Interviewer: The target is an ester cyclase from Nitrososphaerota: MSANEPLREIVRKLAKTFNDPQTREMSYFEFYDDSLIIHGFPTNLPRNKEGFKQFIYLLWNAFPDIRIIFDDIIIEENKVVCRYTLLGTHKGEFLGMPPTNKTFRVNGMTIFYFQDKKCVQRWNLVNMTSLIEQLKP

The starting antibody Fv is: VH: EVQLVESGGGLVQPGGSLKLSCAASGFTFSEYLMNWVRQAPGKGLEWVARINSESSDYDTYYADSVKDRFTISRDDSKNTAYLQMNNLKTEDTAVYYCARLFGGLGNKFRYWGQGTLVTVSS VL: QTVVTQEPSLTVSPGGTVTLTCGSSTGIKIDDYIPNWVQQKPGQAPRGLIGSRNKRLSGTPARFSGSLLGGKAALTLSGVQPEDEAEYYCLLINKDLSVFGGGTKLTVL

In silico complex, binder last:
Amino acid sequence: MSANEPLREIVRKLAKTFNDPQTREMSYFEFYDDSLIIHGFPTNLPRNKEGFKQFIYLLWNAFPDIRIIFDDIIIEENKVVCRYTLLGTHKGEFLGMPPTNKTFRVNGMTIFYFQDKKCVQRWNLVNMTSLIEQLKP
Amino acid sequence: EVQLVESGGGLVQPGGSLKLSCAASGFTFSEYLMNWVRQAPGKGLEWVARINSESSDYDTYYADSVKDRFTISRDDSKNTAYLQMNNLKTEDTAVYYCARLFGGLGNKFRYWGQGTLVTVSS
Amino acid sequence: QTVVTQEPSLTVSPGGTVTLTCGSSTGIKIDDYIPNWVQQKPGQAPRGLIGSRNKRLSGTPARFSGSLLGGKAALTLSGVQPEDEAEYYCLLINKDLSVFGGGTKLTVL
């Protein structure tokens, strides 16, 4: 039995929960430890769980139909690397841009660090230049 | 237009059972979680139970006051939610509403049914 | 057990501003819940007003706004109209539970 199988299932459930508009606000942040440290998100919010929540709420508000797809999942010990695709429709204010109703598709990568089945640290890198170009009128 | 219609209420003795139905129309029922909320005469609102959609594995949740006596269920092919109420007590007397308490995409939905009265009395 | 506390009643003049609050008497952090607001007019079924802390639901007038205020959820009505006379319930939602407050009766005089 691979030691990687529990973490793979956890990140698959994490993505499924992020994508579910009915339950995501109630359930998504249960995947993250209260001591969470975040890196590489494009705002000037605190690098903790509260700042992460505020940024994610901003995303869900701007892109209510947003979906994340983990295209590759690579696991080494307590680290999970995901190459992902992010999709959505611009329905709310985002970074000073009023909604344009344009759809977007961008790539990104993230590293999850797990302890006791909860994420304690996350590094993220998403193609923000491509996102901004796709949302322009 | 969005409608939620409760039925199955009535008069029942303590210890009896009833099954409530909530018929939904005007939206894609299978995509939404559903709730039962009750209001005793002259009292406030009390949440009773929730059932999630298929995308969240149809998970169910109950208020402590009804746990082990009430069962929420749904049939997506009939656009209907159900509340099976067993071992009814006088304190279960209330108008029972079905509701979508949390909207999906966008802020379109504020819908509750009109309610069905359950009276538990000897 | 979780108790969610609201002002039992409030009075406001037409055109005035009033803030309704929703908190716990013990043991819960408002940050662990998603606050929602429900309006019930006399003789009518309840209707949702505010979801997801501050999102006005379809048909909710712009004079209603939701916020967090000093560790409590708050519903602010600015420019109150006579038809706003109703009972207002906060509803706190997390993964496992939904809990209504006791309700605030708003009188417009």

Where does it sit?

Designer: On a target loop, D20 to T23, and nearby helical residues including K16, E25, M26 and Y57. Antibody residues carry HC or LC, for heavy or light chain, and are numbered sequentially along each; unprefixed residues are the target's. All structures and outcomes here are computed predictions, untested by experiment.

Interviewer: How would you classify HC G104S with LC I34M: affinity-enhancing, affinity-reducing or neutral?

Designer: Affinity-reducing, by prediction. HC G104 in CDR-H3 grazes Q22, while LC I34 in CDR-L1 rests against E25 and M26. The mutant cannot be placed reliably, so contacts don't reveal which mutation hurts. The starting design remains our template, the best so far.

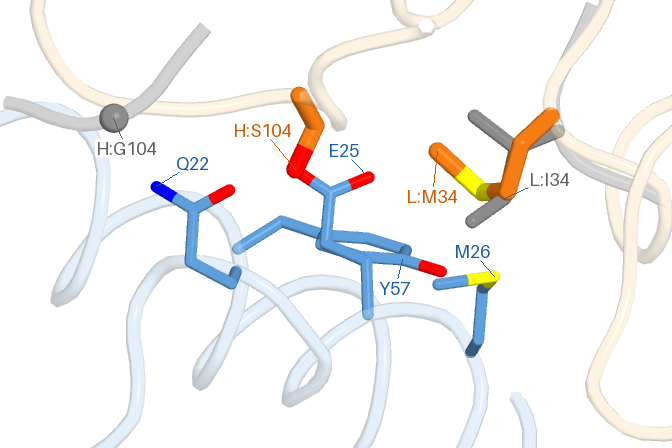
LC I34M and HC G104S near Q22, E25, M26 and Y57, with old side chains gray, new ones orange and target residues blue. In every panel, a dashed line is a polar contact in that particular model; a bond that most other predictions lack is treated as absent in the text.

Interviewer: HC S56Y with LC I34R would impair recognition. True?

Designer: True, predicted recognition is severely impaired. HC S56 in CDR-H2 hydrogen-bonds to D20 and T23. Tyrosine may be too large there, and arginine puts a charge where LC I34 meets the nonpolar M26. Without a dependable pose, both explanations are conjecture.

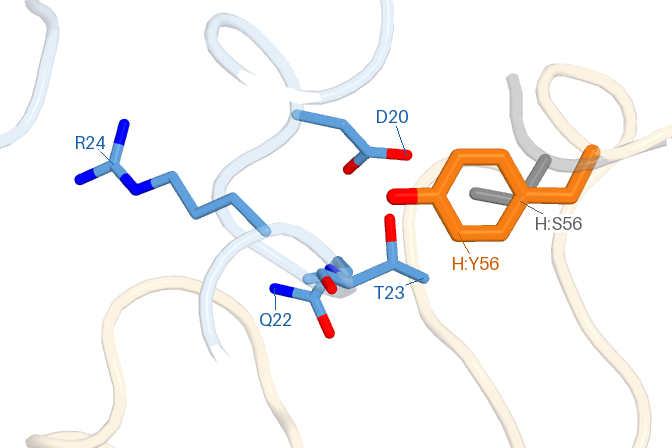
HC S56Y, overlaid on the template's pose, near D20, Q22, T23 and R24.

Interviewer: Is the LC N94M design a stronger binder than the template?

Designer: No, it is predicted to be weaker. This CDR-L3 asparagine only brushes M26, and the mutant's placement is uncertain, so the loss goes unexplained.

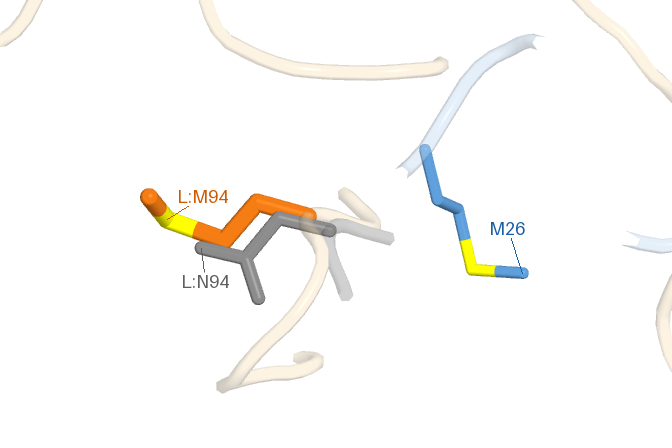
LC N94M beside M26.

Interviewer: Should I expect HC S55N with HC L105I to boost binding?

Designer: Yes, a boost is predicted, and this becomes the template. HC L105 in CDR-H3 lies against P64, whereas isoleucine contacts E25, Y57, W60 and N61, a partly aromatic patch suited to a nonpolar side chain. Meanwhile, HC S55N gives up hydrogen bonds to K16 and D20, and HC R50 leaves M26. The new packing plausibly outweighs those losses, though neither mutation is isolated.

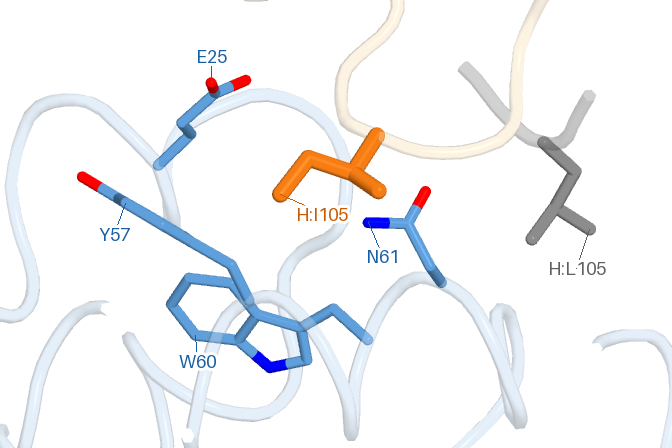
HC L105I near E25, Y57, W60 and N61, with the old binder overlaid on the new pose.

Interviewer: Summarise the binding consequence of HC G106S with LC K95L.

Designer: Reduced binding is expected. LC K95 in CDR-L3 lies against E30, while leucine only skims M26, S27 and E30 and offers that acid no positive charge. In CDR-H3, HC G106S loses a faint contact with N61. HC I105 also leaves E25 and Y57, and new contacts with D20 and Q22 apparently don't compensate.

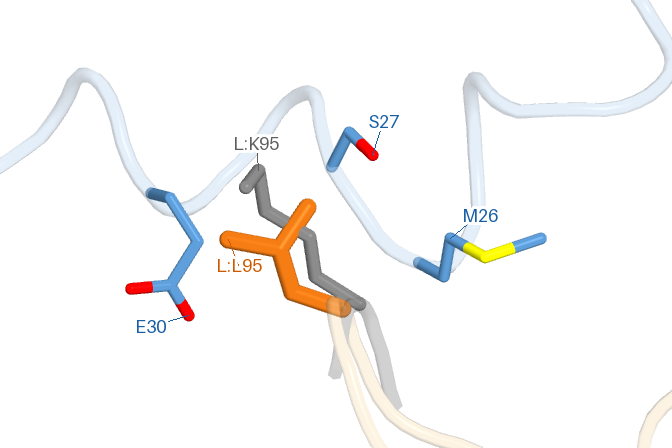
LC K95L beside M26, S27 and E30.

Interviewer: How would you classify the effect of HC Y32F with HC I105L on affinity?

Designer: Affinity-reducing, as modelled. In CDR-H1, either ring at HC 32 meets Q22. Leucine at HC 105, however, keeps W60 while losing E25, Y57 and N61. That suggests isoleucine's branching near the backbone fits this patch better, although the missing tyrosine hydroxyl could also matter.

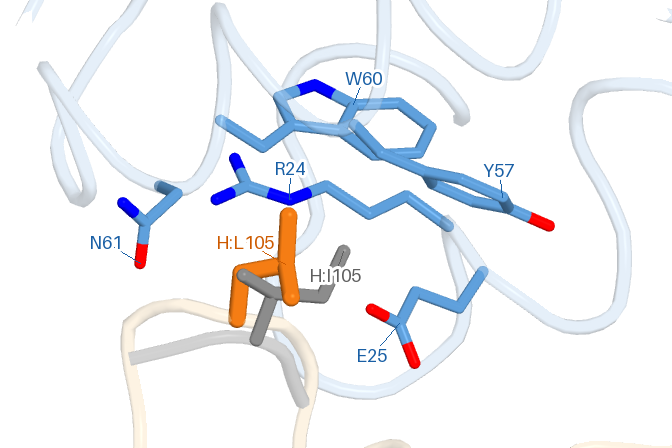
HC I105L near R24, E25, Y57, W60 and N61.

Interviewer: HC L33Q would impair recognition. True?

Designer: True, and the predicted loss is large. This CDR-H1 leucine nestles against Q22 and T23. Glutamine trades that packing for a hydrogen bond to the Q22 backbone, apparently a poor substitute for a close nonpolar fit against the loop.

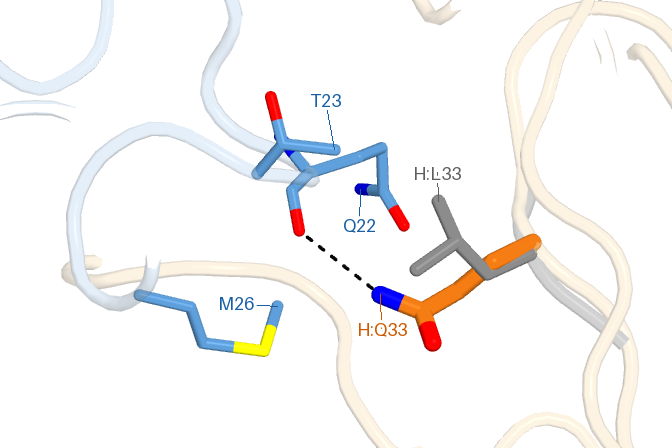
HC L33Q near Q22, T23 and M26.

Interviewer: Does LC S52V make a stronger binder than the template?

Designer: No, a weaker one in the predictions. This CDR-L2 serine hydrogen-bonds to E25. Valine still touches E25 but has no hydroxyl for its carboxylate, which probably explains the decline. HC I105 also loses E25 and Y57.

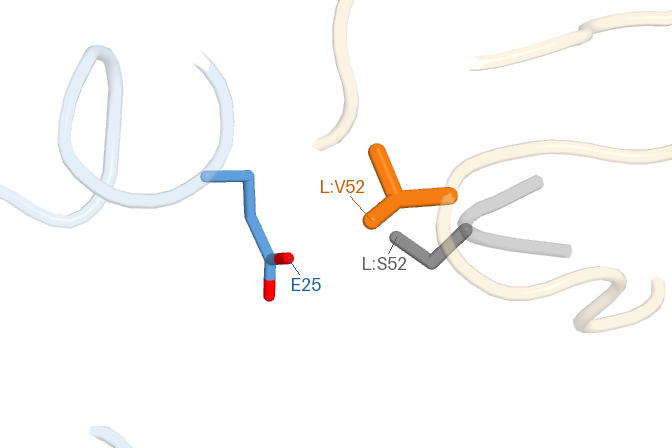
LC S52V beside E25.

Interviewer: Should I expect a boost from HC F102A?

Designer: No, expect a decline. The phenylalanine in CDR-H3 leans on M26, while alanine scarcely reaches Q22. HC R50 picks up contact with M26, but seemingly cannot replace the ring, and HC I105 slips off E25.

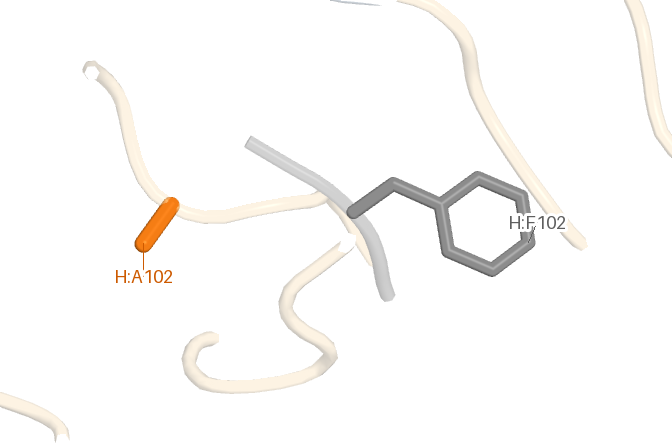
HC F102A, with the old binder overlaid on the new pose.

Interviewer: Sum up what HC D57G does to binding.

Designer: It reduces predicted binding. The aspartate in CDR-H2 forms a salt bridge with K16, and glycine makes no lasting contact. Losing the charge pair is the likely cost, perhaps along with a floppier loop.

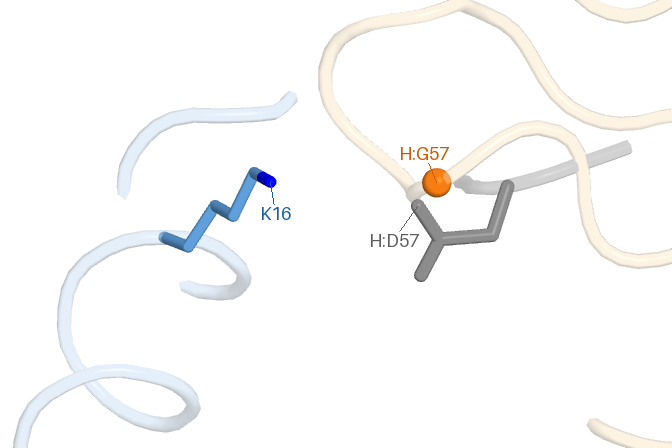
HC D57G beside K16.

Interviewer: Is HC Y32F with HC S56R affinity-enhancing, affinity-reducing or neutral?

Designer: Strongly affinity-reducing, by prediction. HC F32 keeps the contact with Q22. Arginine at HC 56 hydrogen-bonds to T17 and lies along T23, but forfeits serine's bonds to D20 and T23. Both designs with a bulky residue there fare very badly, suggesting a need for something small and polar, though each carries a second mutation.

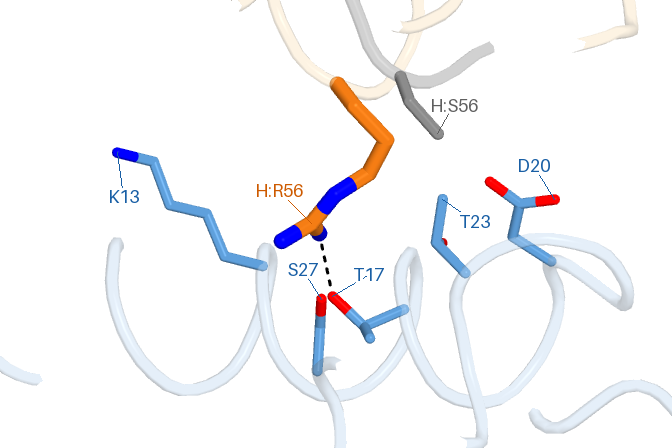
HC S56R near K13, T17, D20, T23 and S27.

Interviewer: HC G104F would impair recognition. True?

Designer: True, modelled recognition suffers. The glycine lightly touches P21 and E25, and phenylalanine presses against P21 and Q22. Extra contact doesn't explain a loss; perhaps CDR-H3 needs a backbone shape that glycine adopts more easily.

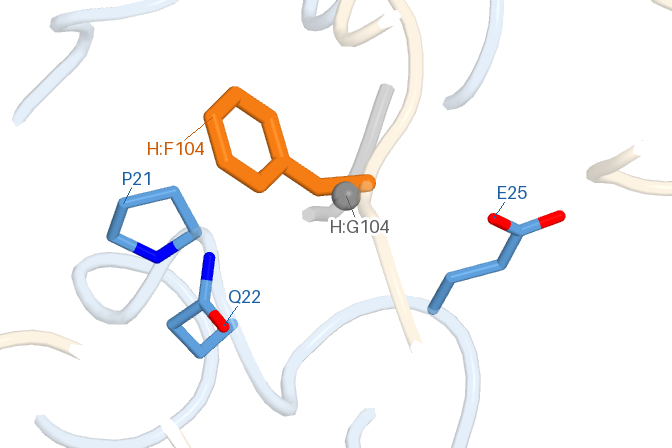
HC G104F near P21, Q22 and E25.

Interviewer: Is the HC F102Y design a stronger binder than the template?

Designer: Yes, it is predicted to be stronger, and becomes the template. Tyrosine keeps the ring against M26, adds packing with Q22 and hydrogen-bonds to E25. HC L33 also shifts from T23 to M26. The hydroxyl seems to give the acid another partner while preserving the nonpolar contact.

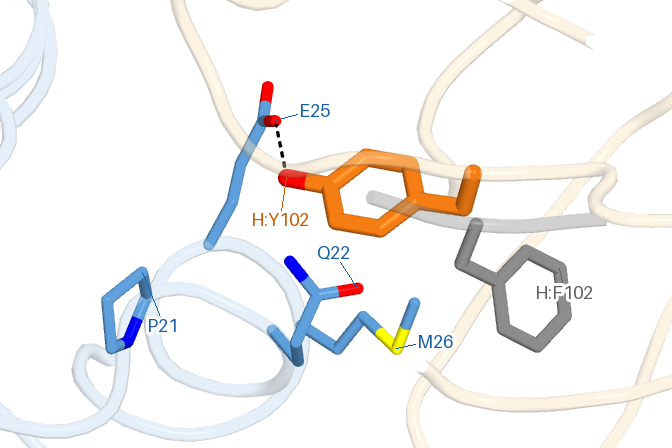
HC F102Y near P21, Q22, E25 and M26.

Interviewer: Should I expect LC K55N with LC N94M to boost binding?

Designer: Yes, a boost is expected, and both are kept. LC 55 in CDR-L2 has no persistent target contact before or after, and LC 94 still just grazes M26. Elsewhere, LC K95 gains a salt bridge with E30, while LC D31 approaches the like-charged E50. The benefit may be indirect. LC N94M alone hurts the starting design, but the template has changed since, so LC K55N cannot simply take the credit.

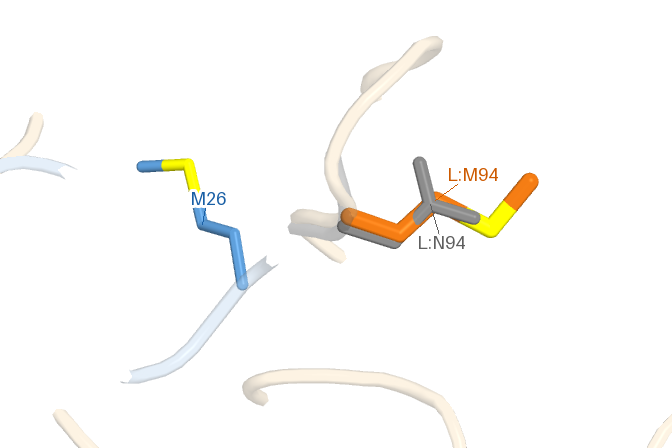
LC N94M beside M26.

Interviewer: Which design ranks best overall?

Designer: The one carrying HC S55N, HC F102Y, HC L105I, LC K55N and LC N94M: VH: EVQLVESGGGLVQPGGSLKLSCAASGFTFSEYLMNWVRQAPGKGLEWVARINSENSDYDTYYADSVKDRFTISRDDSKNTAYLQMNNLKTEDTAVYYCARLYGGIGNKFRYWGQGTLVTVSS VL: QTVVTQEPSLTVSPGGTVTLTCGSSTGIKIDDYIPNWVQQKPGQAPRGLIGSRNNRLSGTPARFSGSLLGGKAALTLSGVQPEDEAEYYCLLIMKDLSVFGGGTKLTVL

Its predicted binding is far better than the starting design's, with moderate confidence in the modelled interface.

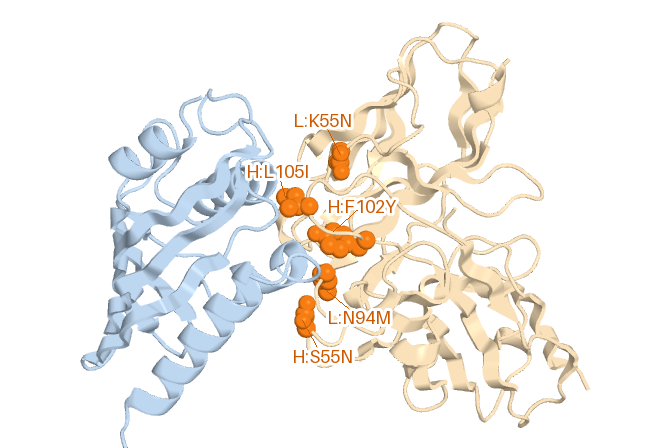
The whole final complex, target pale blue and binder pale orange, with side chains that differ from the start as orange spheres.

Interviewer: What does this target want from a binder?

Designer: The predictions favor surrounding Q22, E25 and M26. Nonpolar HC L33, LC I34 and LC I93 cover M26, while HC Y32 and HC L33 rest on Q22. E25 takes hydrogen bonds from LC S52 and HC Y102, whose ring also reaches Q22 and M26, plus a salt bridge from LC R53. Beside that core, they favor isoleucine at HC 105 against Y57 and W60, and complementary charges: HC D57 for K16 and LC K95 for E30.

They also favor keeping glycine at HC 104 and probably serine at HC 56, so avoid bulk at both. Avoid glutamine at HC 33, and avoid stripping the ring from HC 102, the hydroxyl from LC 52 or the charge from HC 57.